# Nanobody edits against a small CPxCG-related zinc finger protein

The target is a small CPxCG-related zinc finger protein from bacteria, possibly one domain of the full protein. Its site combines a helix, a strand near the C-terminus and neighboring loops rich in acidic residues.

Target sequence: MNRIDRAFDTRPDLEREWLQDNTWCDACGEADLGMTSPYEYEQDGRIYVEGQCRRCGRQVRSEVKVENAG

Starting nanobody (VHH): QVQLQESGGGLVQAGGSLRLSCAASGRNVSRMAIGWFRQAPGKEREFVATVLPIFKLEVYADFVKGRFTLSRDNAKNMVYLQMNSLKPEDTAVYYCGAKLLRLLAKPPKPKFYWGQGTQVTVSS

Structure prediction before any mutation:
């Protein structure tokens, strides 16, 4: 399935800060190390924000879902 | 002070479902990111999912792959985790965790408040 780019930079500042700072790095085994180069996309009907762990540089990815459509 | 109490764990067969509950009480609980973590024997505690009330967003770890769904009842300060399509590798103690949302990054390890945990066991 192809990825559909989304405009991460259009999110409010507090949302961007949270998504970049509040990460889980499997390689480091630690929460909240943060990510660099955040990239938002949709794939298979799911929205992801993905970047590089600020400590180790490995990929970190979170799925983001809008809590309520209405 | 914030207090968190998990419930809803148990034994379930692979492919089954469970719903975990987290009751939160204390100062500023309505302004916190409340989420779920889990820890299997001999492994590190890992992130599962969190809800960000101010943004109306839910954030899930990659391994969840759509199997788990968060919901909440703001009037009761309850956060729920509906777990479907459970696998033996989901066996763990599940913890509810909470922290204040913040603007302008603070120290890398903000204070978390943790519950006591609820055991989930998935048999094949």

Numbering is sequential along each chain, rather than following an antibody scheme. All structures and binding effects here are computed, not measured. Each candidate edits the running best, initially the starting nanobody, and is compared with it.

## p.Leu52Ser + p.Phe55Thr

In the binder's CDR2, Leu52 rests against target Trp18, and Phe55 against target Leu14 and Glu15. The pair is predicted to stabilize the complex greatly, and both edits enter the running best.

Ser52 and Thr55 keep those helix contacts. Binder Val51 and Lys56 now lean on target Glu67, and binder Phe37 on target Ala31, although binder Arg72 loses its salt bridge to Glu67 and binder Leu57 leaves target Val64. Smaller side chains may seat the loop more comfortably, but neither edit can be credited alone.

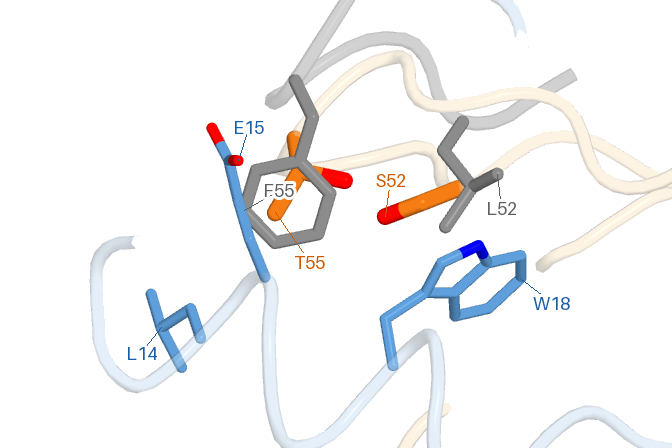
p.Leu52Ser + p.Phe55Thr beside target Leu14, Glu15 and Trp18, with old side chains gray, new ones orange and target residues blue. In every panel, a dashed line is a polar contact in that particular model; only those that persist from model to model count as bonds in the text.

## p.Ala33Leu + p.Ser52Met

Binder Ala33 in CDR1 and Ser52 both touch target Trp18. Predicted affinity is much lower, and the candidate is dropped. No reliable binding arrangement emerges, possibly because two enlarged side chains crowd the tryptophan.

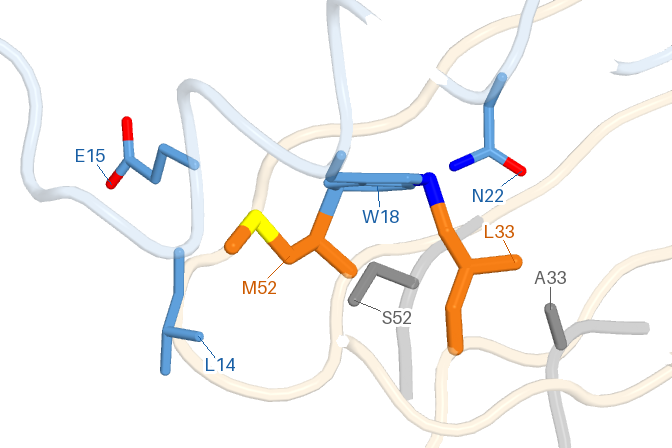
p.Ala33Leu + p.Ser52Met near target Leu14, Glu15, Trp18 and Asn22.

## p.Lys56Arg + p.Lys99His

Binder Lys56 contacts target Glu67, including a hydrogen bond between their backbones. Lys99 in CDR3 hydrogen-bonds to target Asn22 and forms a salt bridge with target Asp32. These edits are predicted to destabilize the complex strongly and are not kept.

Arg56 touches Glu67 without the backbone bond. His99, shorter and mostly neutral, offers only a hydrogen bond to Asp32. Either loss could matter.

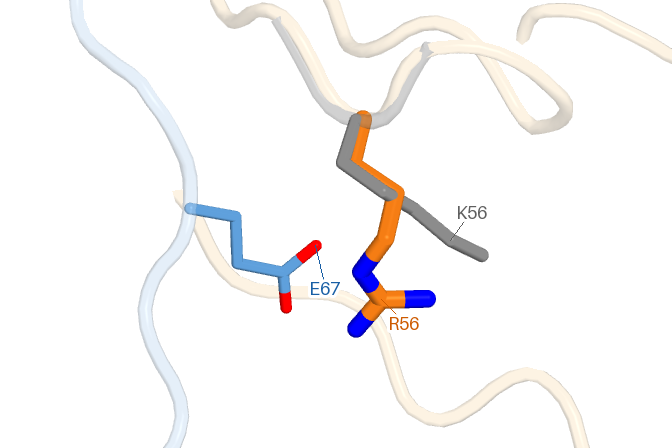
p.Lys56Arg next to target Glu67.

## p.Lys99Gly

This edit removes the binder side chain linking target Asn22 and Asp32. Predicted affinity falls sharply, so Lys99 stays. The binder's placement becomes uncertain, suggesting that the lysine's charged tip helps anchor CDR3.

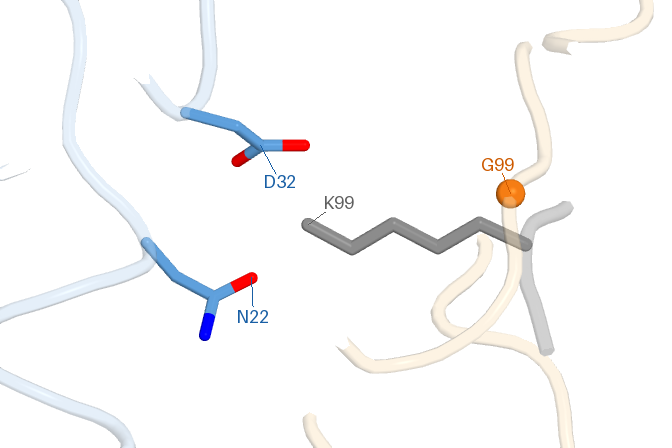
p.Lys99Gly with target Asn22 and Asp32.

## p.Val51Leu + p.Leu57Val

Binder Val51 lies against target Glu67. Binder Leu57 sits among target Glu15, Trp18 and Leu19, with a backbone hydrogen bond to Trp18. The candidate has far lower predicted affinity and is set aside.

Leu51 only grazes Trp18 and Glu67. Val57 keeps its neighbors but not the hydrogen bond, and binder Lys109 loses its salt bridge to target Glu30. The altered shapes may shift how the binder sits.

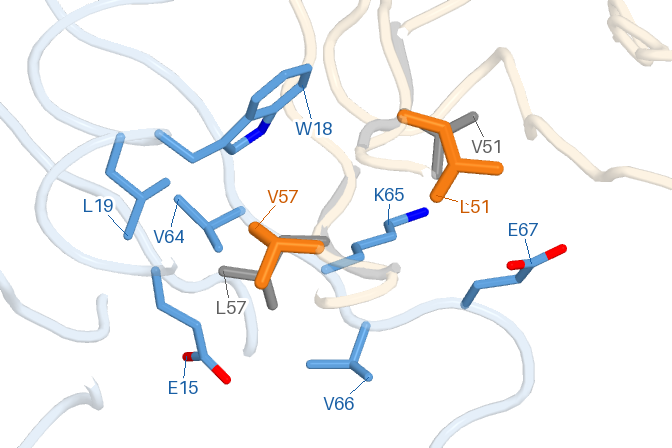
p.Val51Leu + p.Leu57Val among target Glu15, Trp18, Leu19 and Glu67.

## p.Leu57Met + p.Val59Pro

Binder Leu57 nestles against the target helix, and Val59, also in CDR2, touches target Trp18. A large destabilization of the complex is predicted, leaving the running best unchanged.

The model finds no dependable fit. Proline lacks a backbone NH and may distort the segment that pairs with the target strand, though methionine could also contribute.

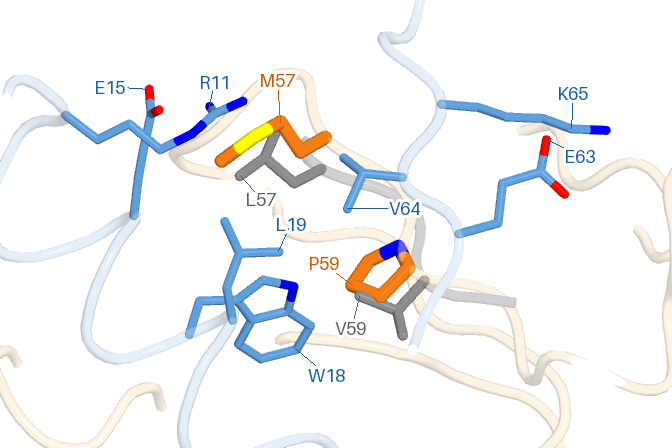
p.Leu57Met + p.Val59Pro near target Trp18, Leu19, Glu63 and Val64.

## p.Lys99Thr + p.Leu104His

In CDR3, Lys99 engages target Asn22 and Asp32, while Leu104 has no consistent partner. Predicted affinity drops steeply, and neither edit is retained.

How the chains meet is left unresolved. Threonine's short reach and lack of charge are plausible causes, though the effect of His104 cannot be separated.

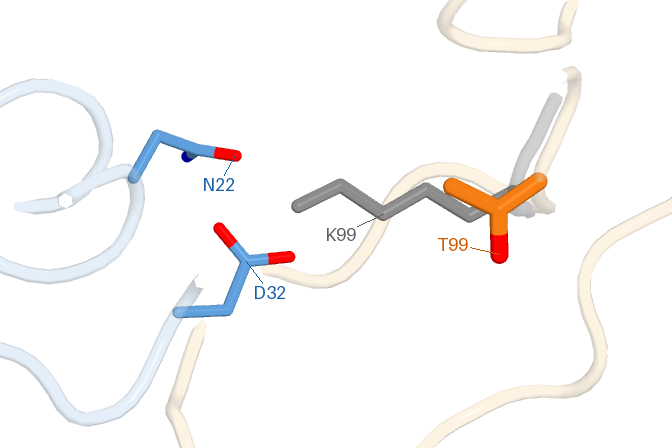
p.Lys99Thr beside target Asn22 and Asp32.

## p.Leu103Phe

Leu103 in CDR3 just brushes target Glu17. Predicted affinity is essentially unchanged, and the running best keeps leucine. Phe103 only skims target Leu14 and Glu17, so the ring probably buries little extra surface.

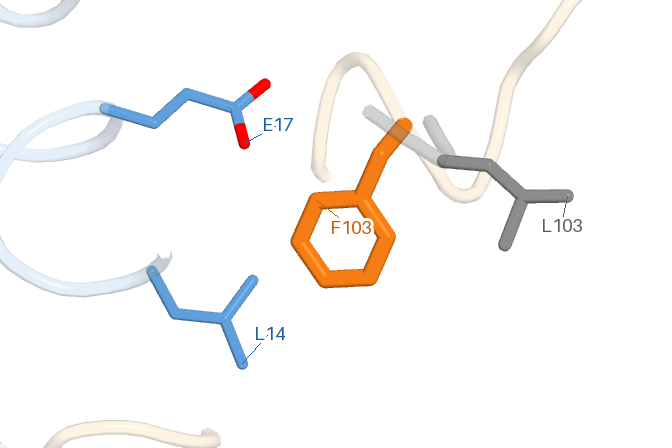
p.Leu103Phe alongside target Leu14 and Glu17.

## p.Thr55Tyr

Binder Thr55 rests on target Leu14 and Glu15. Tyrosine here is predicted to destabilize the complex substantially and is rejected.

Tyr55 touches the same residues, but binder Leu57 loses its hydrogen bond to target Trp18, and binder Glu58 approaches the like charge of target Glu67. A bulky ring appears to displace CDR2, consistent with the earlier gain when Phe55 was among the residues replaced.

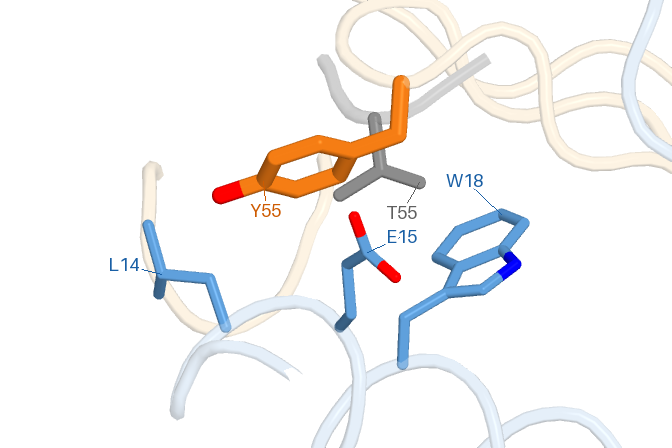
p.Thr55Tyr with target Leu14, Glu15 and Trp18.

## p.Glu58Val

Glu58 in CDR2 runs along target Lys65, Val66 and Glu67, sharing a backbone hydrogen bond with that lysine. Predicted affinity is higher, and Val58 joins the running best.

Valine keeps the backbone bond and the Glu67 contact. Binder Leu57 now reaches target Val66, binder Val59 meets target Ser62, and binder Arg72 gains a backbone hydrogen bond to Glu67, while binder Lys56 retains only its backbone link there. Valine probably helps by favoring strand geometry and removing a negative charge near Glu67.

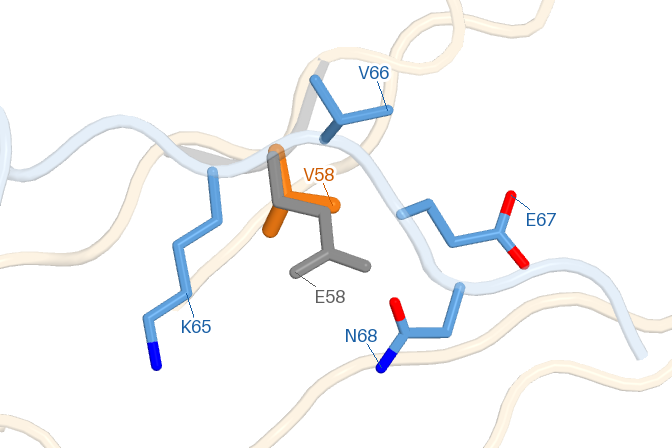
p.Glu58Val along target Lys65, Val66, Glu67 and Asn68.

## p.Lys99Met

Methionine replaces the binder lysine that bonds to target Asn22 and Asp32. The edit is predicted to destabilize the complex severely and is discarded.

Met99 makes only faint contact with Asp32, and the salt bridge from binder Lys109 to target Glu30 disappears. Since methionine is nearly as long as lysine, the charged amine seems to be what counts.

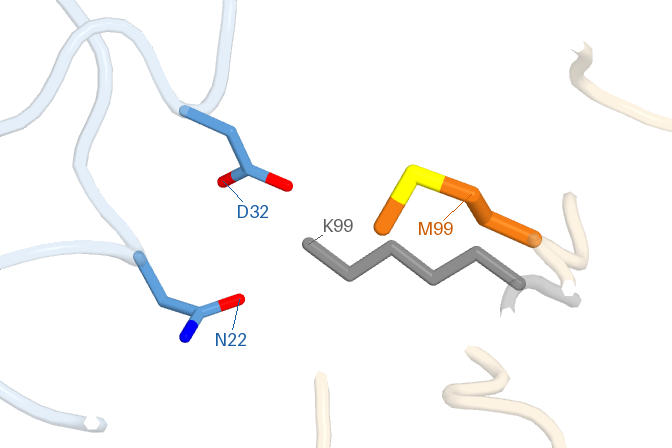
p.Lys99Met near target Asn22 and Asp32.

## p.Ile54Leu + p.Lys56Gly

In CDR2, Ile54 lightly touches target Leu14, and Lys56 bonds to target Glu67 through the backbone. Predicted affinity is lower, so the running best stands.

Leu54 sits more firmly on Leu14 and Gly56 keeps the backbone bond, but binder Leu57 loses target Val66. Glycine's flexibility may loosen the loop, although the contacts do not establish the cause.

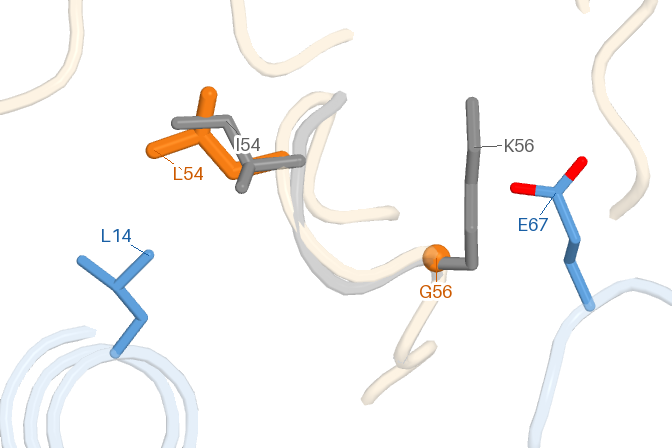
p.Ile54Leu + p.Lys56Gly with target Leu14 and Glu67.

## p.Lys56Gly + p.Leu57Val

Binder Lys56 pairs with the backbone of target Glu67, while Leu57 spans target Glu15, Trp18, Leu19 and Val66. Together the edits give much lower predicted affinity and are not carried forward.

Gly56 preserves its bond, but Val57 loses Leu19, Val66 and the hydrogen bond to Trp18. The decline exceeds that of the previous Gly56 candidate, suggesting that valine is too short to bridge helix and strand.

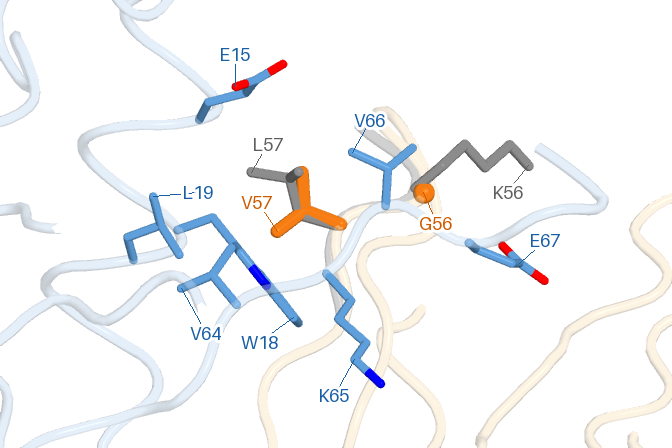
p.Lys56Gly + p.Leu57Val near target Glu15, Trp18, Leu19, Val66 and Glu67.

## p.Ser52Lys + p.Lys109Arg

Binder Ser52 touches target Trp18, and Lys109 in CDR3 forms a salt bridge with target Glu30. The complex is predicted to be heavily destabilized, and both edits are dropped.

No trustworthy docked structure results. Arginine preserves the charge at 109, so a long lysine crowding Trp18 is the likelier, though unproven, cause.

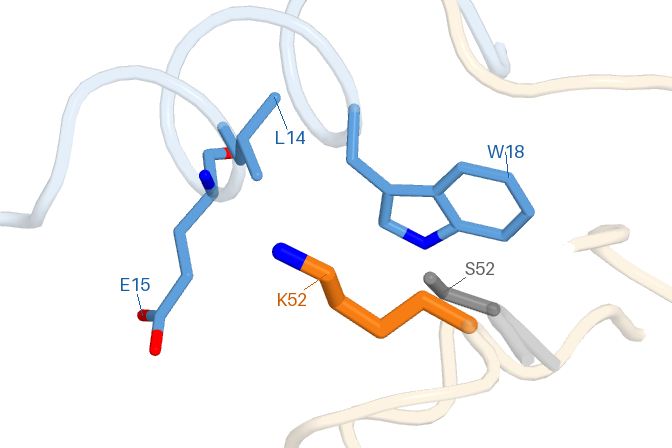
p.Ser52Lys beside target Leu14, Glu15 and Trp18.

## p.Val51Phe + p.Leu57Trp

Binder Val51 contacts target Glu67, and Leu57 fits between the target's helix and strand. With both aromatic, predicted affinity is far lower, and the running best is retained. The binding mode is undetermined, perhaps because the rings need more room than is available.

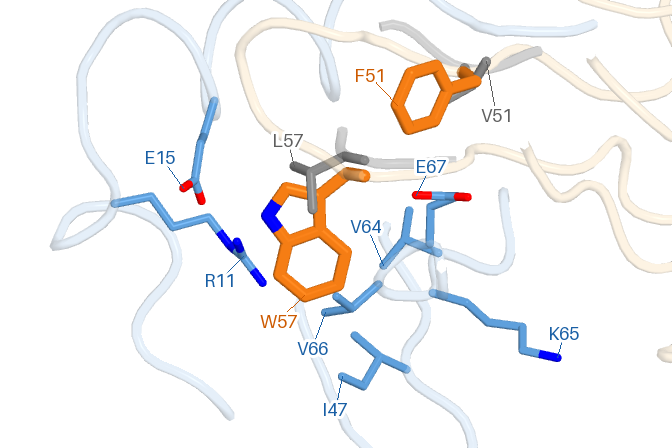
p.Val51Phe + p.Leu57Trp near target Arg11, Glu15, Val64, Val66 and Glu67.

## p.Val51Lys + p.Ser52Asn

Binder Val51 and Ser52 touch target Glu67 and Trp18, respectively. The pair is predicted to destabilize the complex and is not adopted.

Lys51 adds a salt bridge to Glu67 and a hydrogen bond to its backbone, and Asn52 still meets Trp18. However, binder Leu57 loses target Val66 and its hydrogen bond to Trp18, and binder Val58 leaves Glu67. The new charge pair apparently cannot offset the poorer fit.

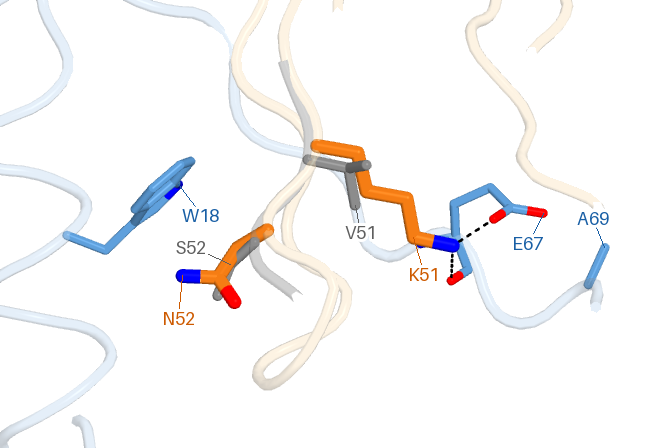
p.Val51Lys + p.Ser52Asn with target Trp18, Glu67 and Ala69.

## The design with p.Leu52Ser + p.Phe55Thr + p.Glu58Val

This combination is the best overall. Its predicted affinity is far higher than the starting nanobody's, though confidence in the modelled interface is only moderate.

Final sequence: QVQLQESGGGLVQAGGSLRLSCAASGRNVSRMAIGWFRQAPGKEREFVATVSPITKLVVYADFVKGRFTLSRDNAKNMVYLQMNSLKPEDTAVYYCGAKLLRLLAKPPKPKFYWGQGTQVTVSS

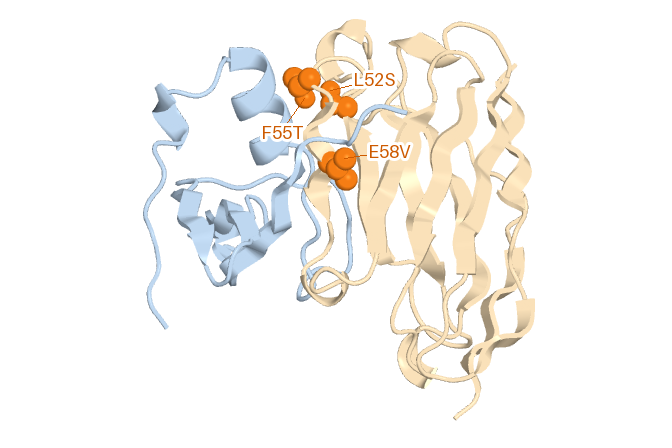
The whole final complex, with the target pale blue, the binder pale orange and the side chains that differ from the start as orange spheres.

## What this target wants from a binder

The predictions favor a compact CDR2 that fits both helix and strand. Against target Leu14, Glu15 and Trp18, they favor small binder residues: Ser52, Thr55 and probably Ala33. Binder Leu57 links the helix to target Val66, and Val51 rests on target Glu67. Every replacement at 51 or 57 lowers predicted affinity, although always alongside another edit.

Binder residues 56, 58 and 60 form backbone hydrogen bonds with target Glu67, Lys65 and Glu63, respectively. Uncharged valine is preferred over glutamate at 58. In CDR3, the predictions favor a long, positively charged Lys99 reaching target Asn22 and Asp32, while position 103 accepts leucine or phenylalanine. Binder Lys109 pairs with target Glu30, and framework Glu46 and Phe47 cover target Trp24, though their contributions are not isolated.

The predictions argue against aromatic bulk at 55, larger side chains at 52 and loss of the charge at 99. With less certainty, they also disfavor glycine at 56 and proline at 59.